# Reshaping a minibinder for a CdiI C-terminal domain

The target is a CdiI C-terminal domain-containing protein from Actinomycetes: MGDFQEEFHASLSFWSADDYRRSWRVAFSALADDPAATSCLVTSITDPATSNFIFCWPLYRSDETVFVQNSLIFLEELTCPFDPAVPWRSVLPRETVGEEGQPISEWTTNMTALRDFFSD

The starting binder has 72 residues: RFHFYKSPGNPNYISPEDMKRLIRLLEEGDEEKVKRLIRQLMSVQVENTPSGEHLVYRLLGYIKRILRRLRQ

Structure prediction before any mutation:
């Protein structure tokens, strides 16, 4: 099964709904360009000047399979400033066991399902 | 499906006062209370979703890293 279904709450104080959708289309394009790409869908962003972290769903591509997680980008821990135009640069490599020893929850989908979703 | 709505306040921010509360609880060794407070502060993003527990663990690790830096 390549579907994932998850709801999230996005802040509209900094980005509009259209800004989120536009960012997601760019994130998908980055994923589509490389069968081993890491990308991400920003799910909530507020003004980086007053934020500690950004909510996102990292997308880890392995050929036609895409693994999706629910995560955070901690702005103060980045070695380069966060760039909203290329948020996947701030995403950590995929891991299946977290820093506290816990299994990381993730969903599996595929490029065909994602392509159909973003082709609207 | 993706759903949007306006959230009150700044959901991407933990105030210095709340951070002090989290660090104090962590210093006391009560990780369950730390996780509970994280869930309260981030309830909109965490509640009613199985993947929300990963966010709680990510934030716990973040607070531990902050505490480590403060002790240097």
């Amino acid at each position: 099964m390549g579907d994932f279904q998850e709801e999230f709450h996005a802040s509209l104080s900094f980005w509009s709904a259209d800004d989120y959708r536009r960012s997601w289309r760019v994130a998908f394009s980055a994923l589509a360009d490389d069968p081993a790409a890491t990308s991400c869908l920003v799910t909530s962003i507020t003004d980086p000047a007053t934020s500690n972290f950004i909510f996102c769903w990292p997308l880890y591509r392995s050929d036609e399979t895409v693994f999706v997680q629910n995560s955070l980008i901690f702005l103060e821990e980045l070695t380069c400033p966060f760039d909203p135009a290329v948020p996947w640069r701030s995403v950590l490599p995929r891991e299946t066991v977290g820093e506290e020893g816990q299994p990381i929850s993730e969903w599996t989908t595929n490029m065909t399902a994602l392509r159909d979703f973003f082709s609207d | 499906r993706f759903h949007f709505y306006k959230s009150p306040g700044n959901p991407n921010y933990i105030s210095p006062e709340d951070m002090k509360r989290l660090i104090r609880l962590l210093e006391e060794g009560d990780e369950e209370k730390v996780k509970r407070l994280i869930r309260q502060l981030m309830s909109v993003q965490v509640e009613n979703t199985p993947s929300g527990e990963h966010l709680v663990y990510r934030l716990l690790g973040y607070i531990k890293r902050i505490l480590r830096r403060l002790r240097q």

The binder's first strand lies along target E7 to A10, near a pocket lined by target F8, Y20 and W24. The following loop meets target S44, N52 and F53. The binder's last helix crosses target F55, L72 and F74, beside the acidic E76, E77, E99 and E100.

All structures and shifts in binding here are computed, not measured. Each variant is built on, and compared with, the best design so far, called the template.

## Y13W, H54I and R65F

The verdict on Y13W, H54I and R65F is an equivalent predicted binder, so the template stays. W13 settles against target N52, and position 54 shifts from target I104 to S105. F65 still touches target E77 but loses arginine's salt bridges to E77 and E99, a loss that is either small or offset.

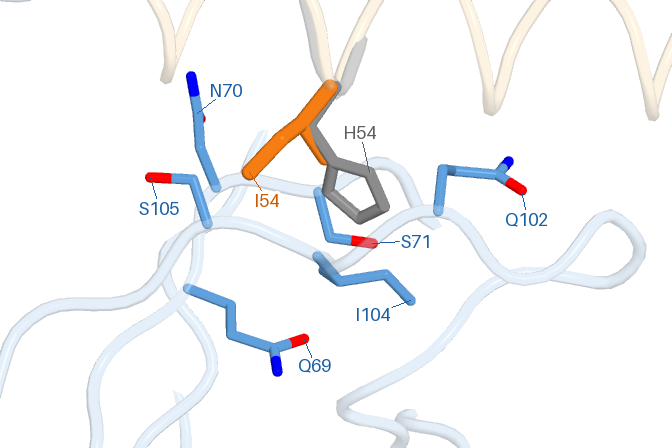
H54I near target I104 and S105, with the old side chain gray, the new one orange and the target blue. These views use one predicted model apiece and draw its polar contacts as dashes; some don't hold up in repeat predictions, and the text doesn't count them.

## F4V, Y13V and H54S

Swapped into the template, F4V, Y13V and H54S boost predicted binding and are carried forward. V4 gives up target A10, A17, Y20 and W24 for L12, while position 13 remains peripheral. S54 hydrogen-bonds to the backbone of target N70, as binder R58 now does too. These polar contacts may help, but no change is tested alone.

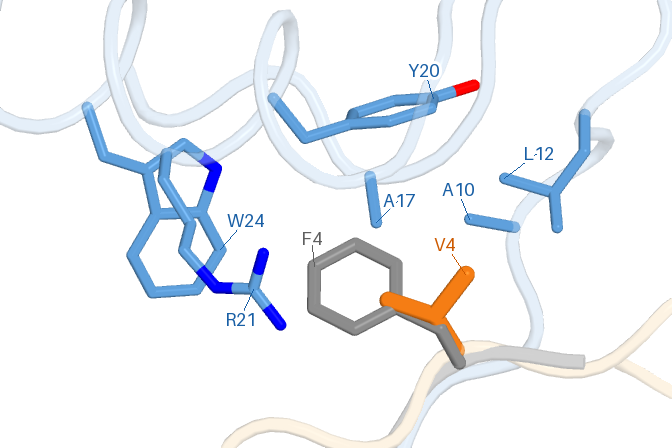
F4V among target A10, L12, A17, Y20 and W24.

## H3L, L55Q and R65K

If you make H3L, L55Q and R65K, predicted binding drops sharply. L3 touches target E7 as histidine did, and K65 keeps the salt bridge to target E77 but not E99. Q55 hydrogen-bonds to target N70, yet it puts a polar amide against the target's oily F55 and L72, a plausible cost.

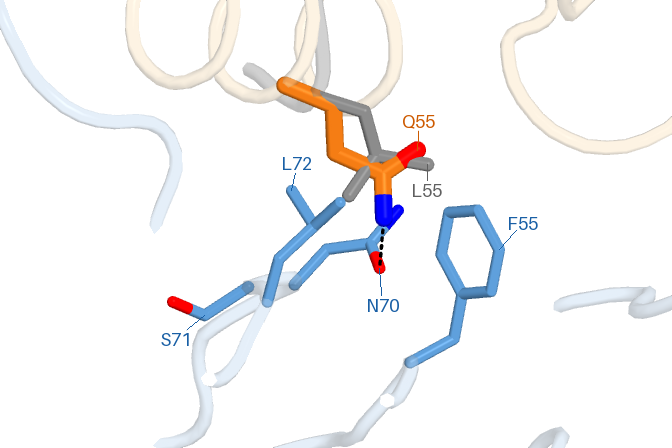
L55Q beside target F55, N70, S71 and L72.

## V4F, V13Y and L59A

With V4F, V13Y and L59A in place, the binder is predicted to underperform the template. Binder F4 regains its pocket around target Y20 and W24, and Y13 only grazes the surface. Alanine at 59 is too short to keep leucine's packing against target F53 and F74, which may outweigh the refilled pocket.

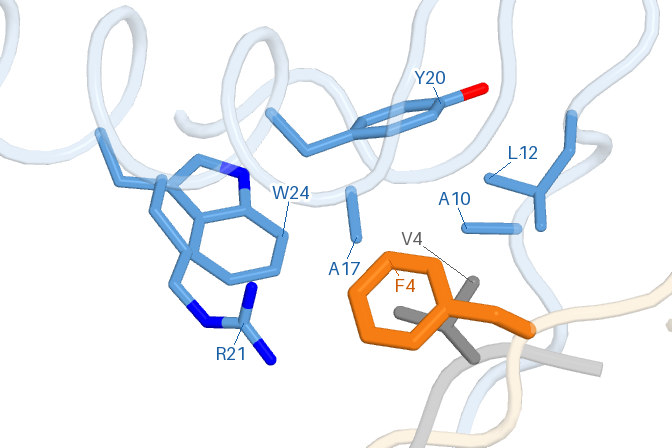
V4F among target A10, L12, A17, Y20 and W24.

## P11L, L55Q and Y57L

For P11L, L55Q and Y57L, the prediction is an impaired binder. L11 and L57 keep their predecessors' contacts with target S11 and Q102, respectively. Q55 again exchanges contact with target S71 for a hydrogen bond to N70, and binder S54 loses its bond to the N70 backbone. Suspicion again falls on the glutamine.

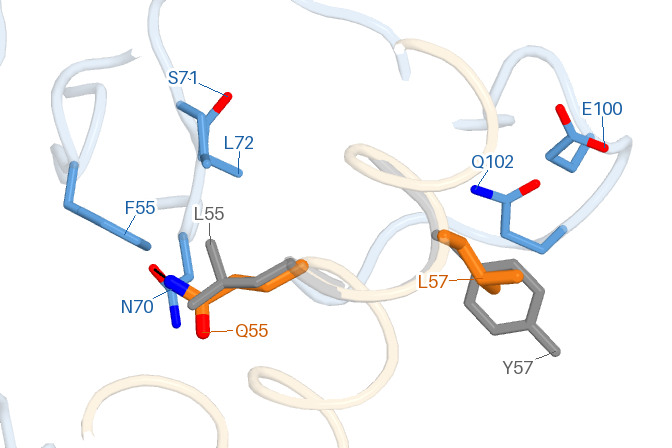
L55Q and Y57L with target F55, N70, L72 and Q102.

## N12L, L55H and R65H

Introducing N12L, L55H and R65H badly impairs predicted binding, leaving no reliable model of the complex. In the template, N12 hydrogen-bonds to target S44 and the F53 backbone, which a leucine side chain cannot do. Hydrophobic packing at 55 and salt bridges at 65 are also at risk, so the blame cannot be assigned.

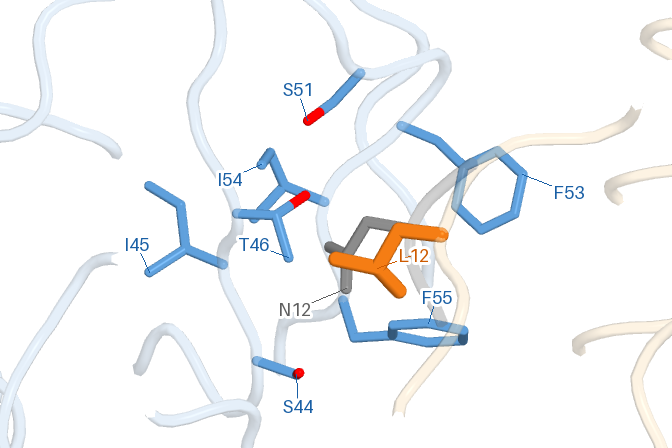
N12L near target S44, T46, F53 and F55.

## Y62L

Make Y62L alone, and predicted binding goes down. Binder Y62 rests against target F74, E76 and E77 and hydrogen-bonds to E76. Leucine keeps F74 and E77 but loses E76 entirely. Tyrosine seems to suit this border between oily and acidic surface, offering a ring to one and a hydroxyl to the other.

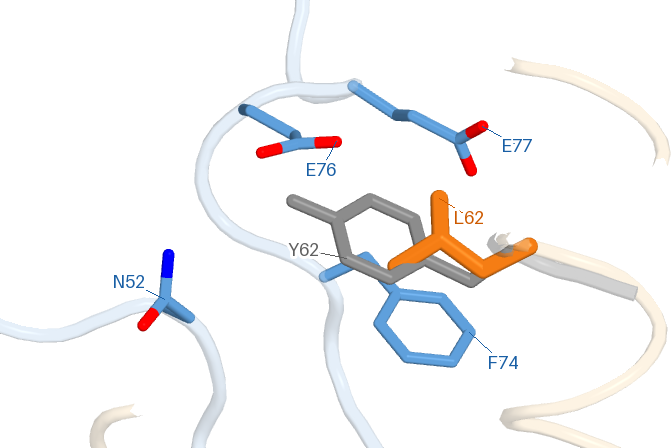
Y62L beside target F74, E76 and E77.

## H3I, N12S and I14V

Carrying H3I, N12S and I14V, the binder is expected to fall short of the template. I3 slips away from target E7. S12 preserves the backbone pairing with target N52 and F53 but loses the bonds to S44, and V14 no longer reaches F53. The shorter side chains appear to loosen the loop's grip.

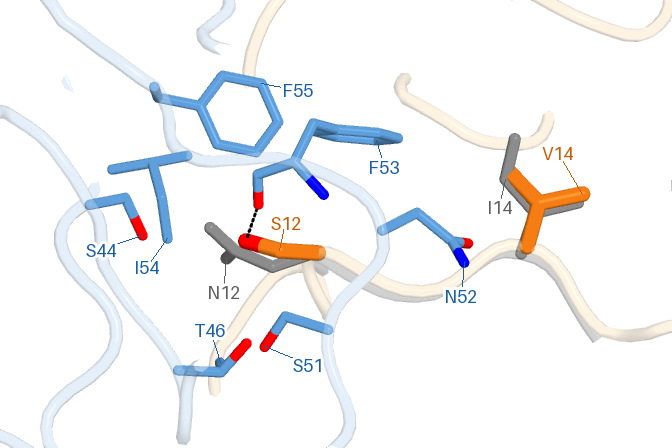
N12S and I14V near target S44, N52 and F53.

## N12S, R58F and Y62S

The computed verdict on N12S, R58F and Y62S is a severely impaired binder, with no trustworthy bound arrangement. The template's N12 bonds to target S44, its R58 to target Q69, N70 and S71, and its Y62 to target E76. Disturbing the loop and helix together probably removes too much.

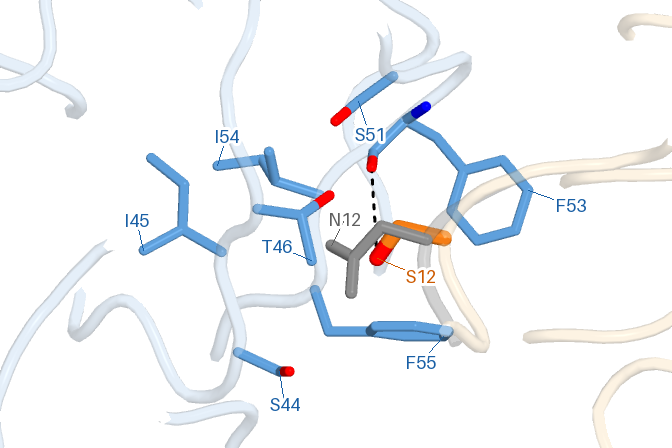
N12S near target S44, T46, F53 and F55.

## I14T

On its own, I14T weakens predicted binding. The backbone hydrogen bond to target N52 survives, but isoleucine's contact with target F53 disappears. Threonine is similarly branched but smaller and more polar, so this position seems to need enough hydrocarbon to reach the ring.

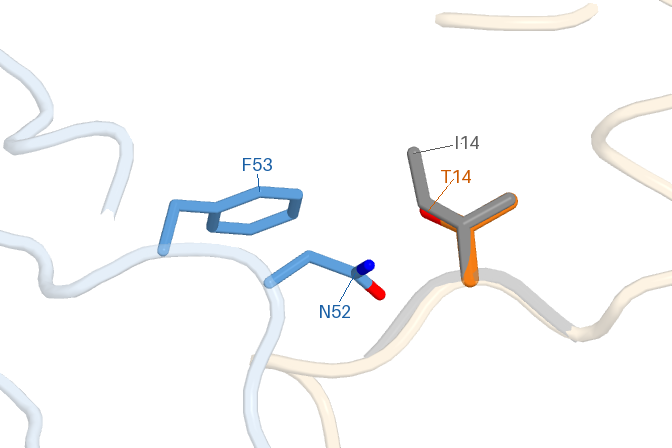
I14T beside target N52 and F53.

## R1Y, G52Y and R65Y

If you make R1Y, G52Y and R65Y, predicted binding falls steeply. Y1 picks up target Q5, Y52 only brushes target N70, and Y65 forfeits the salt bridges to target E77 and E99. R65F lost those bridges without a net penalty, so they hardly explain the whole drop. Replacing glycine may strain the helix's start, though the contacts do not show it.

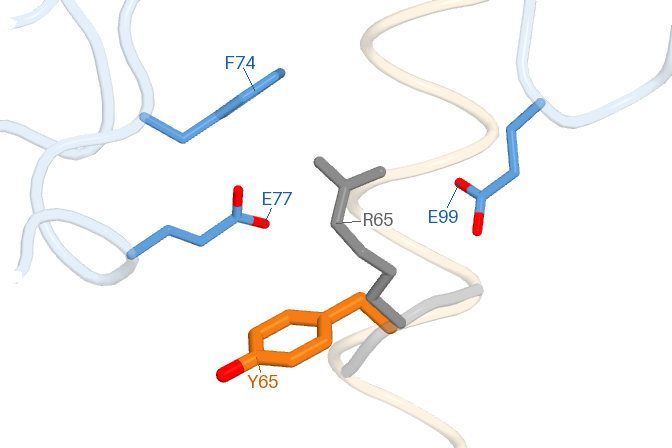
R65Y near target F74, E77 and E99.

## Y5F, V46I and R58Q

With Y5F, V46I and R58Q, the binder is predicted to outbind the template, and it takes over that role. F5 retains contact with target H9, and position 46 stays off the interface. Q58 drops the bonds to target Q69 and S71, but bonds to the backbones of N70 and L72 and touches F74. Its amide, both donor and acceptor, suits exposed backbone, although its share of the gain is unknown.

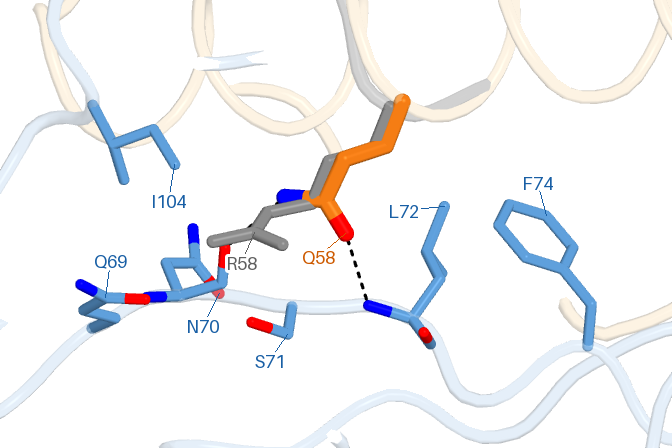
R58Q among target Q69, N70, S71, L72 and F74.

## L55Q, Y62I and K64N

The forecast for L55Q, Y62I and K64N is a much poorer binder. Q55 holds only target N70, leaving F55, S71 and L72. I62 keeps target F74 but loses E76 and E77, while N64 trades a salt bridge with target E100 for a hydrogen bond. The helix seems to lose hydrophobic and charged support together.

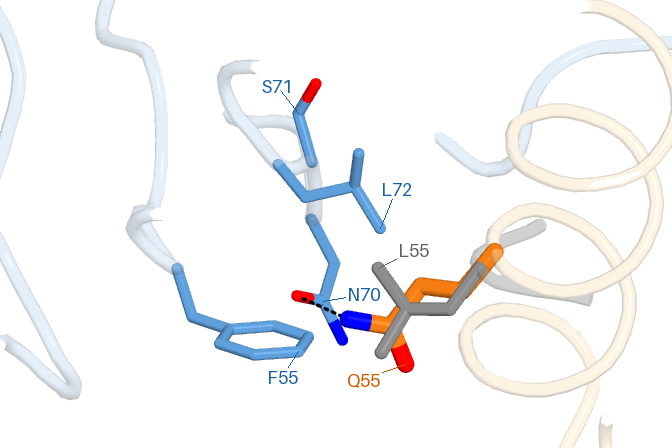
L55Q beside target F55, N70, S71 and L72.

## F2W, V4L and I14T

Put into the template, F2W, V4L and I14T greatly reduce predicted binding, and no dependable complex emerges. Binder F2 had nestled against target F8 and W24, and V4 against target L12. Larger side chains could crowd that area, but I14T is already unfavorable alone, so this remains a guess.

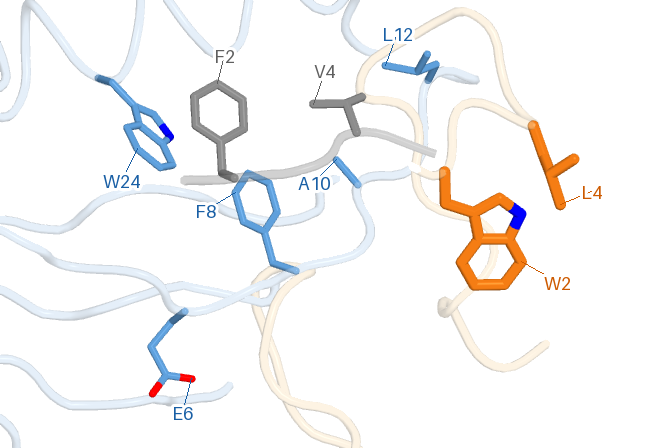
F2W and V4L, laid onto the earlier design's pose, near target F8, L12 and W24.

## S43P

Make S43P, and predicted binding goes up, so the proline is kept. Neither side chain steadily touches the target. Elsewhere, binder H3 gains a backbone bond to target F8 and binder F2 reaches target R21, while other contacts lapse. Proline may stiffen the start of its helix, but the contacts offer no direct explanation.

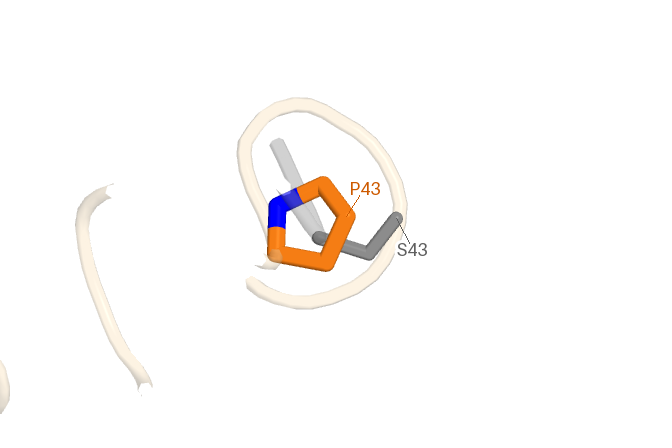
S43P, with no target residue close enough to be drawn.

## R1S, V4F and K6E

With R1S, V4F and K6E, the binder is expected to beat the template, and all three changes are adopted. S1 lets go of target Q5. Binder F4 extends valine's contacts with target F8 and A17 to Y20, R21 and W24, and binder E6 adds a hydrogen bond to the target L12 backbone. The aromatic packing looks useful, though an earlier variant improved while giving it up.

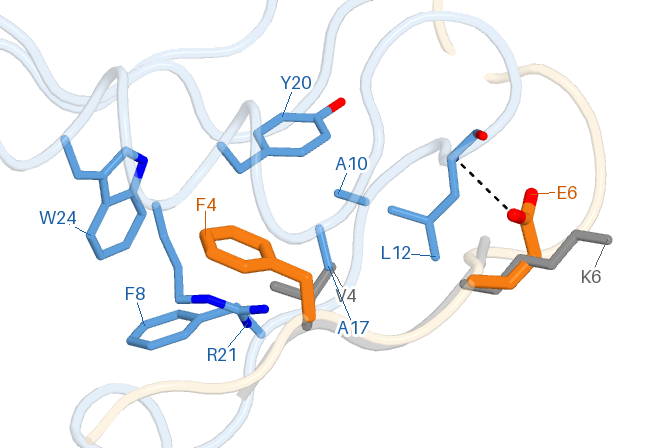
V4F and K6E with target F8, L12, A17, Y20, R21 and W24.

## F2L, E6N and N12V

The predicted verdict on F2L, E6N and N12V is a far weaker binder. L2 loses target R21 and F118, and N6 loses the bond to target L12. V12 touches target T46 and F55 but makes none of asparagine's hydrogen bonds. The binder's first strand also sheds backbone pairing with target E6 and F8, suggesting that the whole segment loosens.

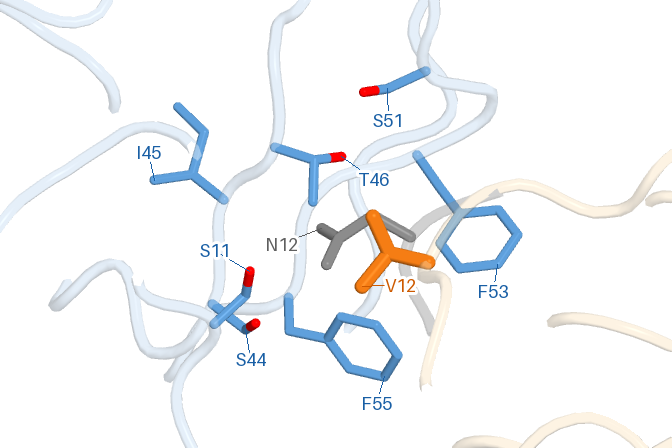
N12V near target S44, T46, F53 and F55.

## L60I

Swapping in L60I leaves predicted binding about the same, and the template keeps its leucine. Either side chain only skims target E100, so there is probably little to gain from rearranging this one's branches.

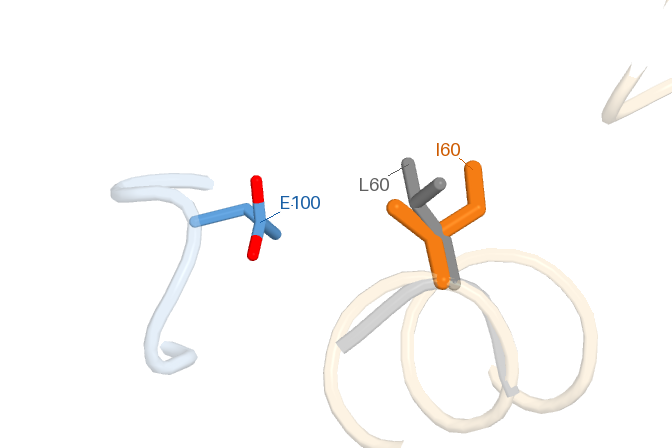
L60I near target E100.

## N12D, Q45N and P50E

If you make N12D, Q45N and P50E, predicted binding declines. D12 bonds to target T46 and S51 in place of S44 and F53, perhaps because aspartate lacks asparagine's side-chain donor. The shorter N45 loses target F55. E50 abandons proline's hydrophobic seat against target F4, W57 and W107.

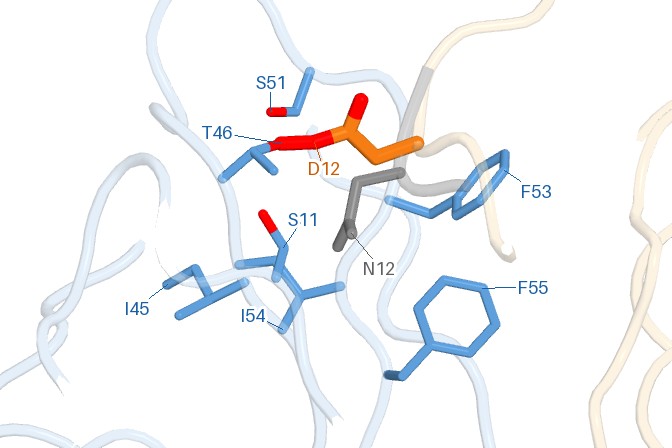
N12D among target T46, S51, F53 and F55.

## The resulting design

The best design is the template left by R1S, V4F and K6E: SFHFFESPGNPNVISPEDMKRLIRLLEEGDEEKVKRLIRQLMPVQIENTPSGESLVYQLLGYIKRILRRLRQ

It is predicted to bind far better than the start, with a confidently modelled interface. It carries R1S, Y5F, K6E, Y13V, S43P, V46I, H54S and R58Q, while position 4 has returned to phenylalanine.

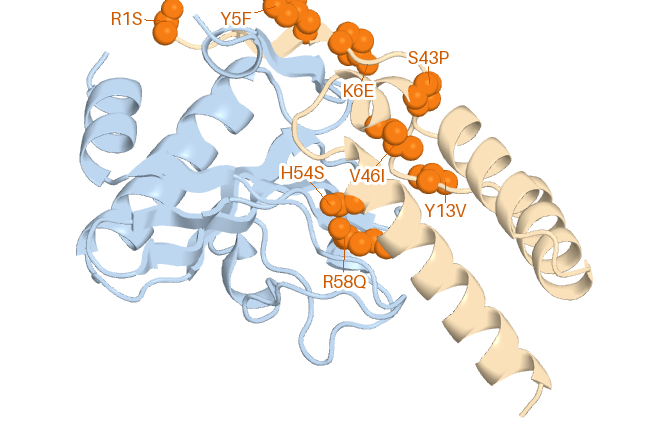
The final complex, with the target pale blue, the binder pale orange and side chains that differ from the start as orange spheres.

## What this target wants

The predictions favor a binder strand paired with the target's backbone from E6 to A10. The best design has phenylalanines at binder positions 2 and 4 against target F8 and W24, although valine at 4 also works in some designs.

In the binder's loop, they favor asparagine at 12, bonding to target S44 and F53, and hydrophobic isoleucine at 14 against F53. Further along, they favor proline at 43, away from the interface, and probably at 50, beside target W57 and W107.

On the last helix, they favor leucine at 55 for target F55 and L72, a hydrogen-bonding side chain such as glutamine at 58, and tyrosine at 62 spanning target F74 and E76. Binder K64, R65 and R69 complement the nearby target glutamates, though the charge at 65 may be dispensable.

The changes to avoid are replacing binder N12, making 14 or 55 polar, and shrinking 59 or 62. Single changes support this advice at 14, 43 and 62, while the rest is inferred from contacts and from changes made together.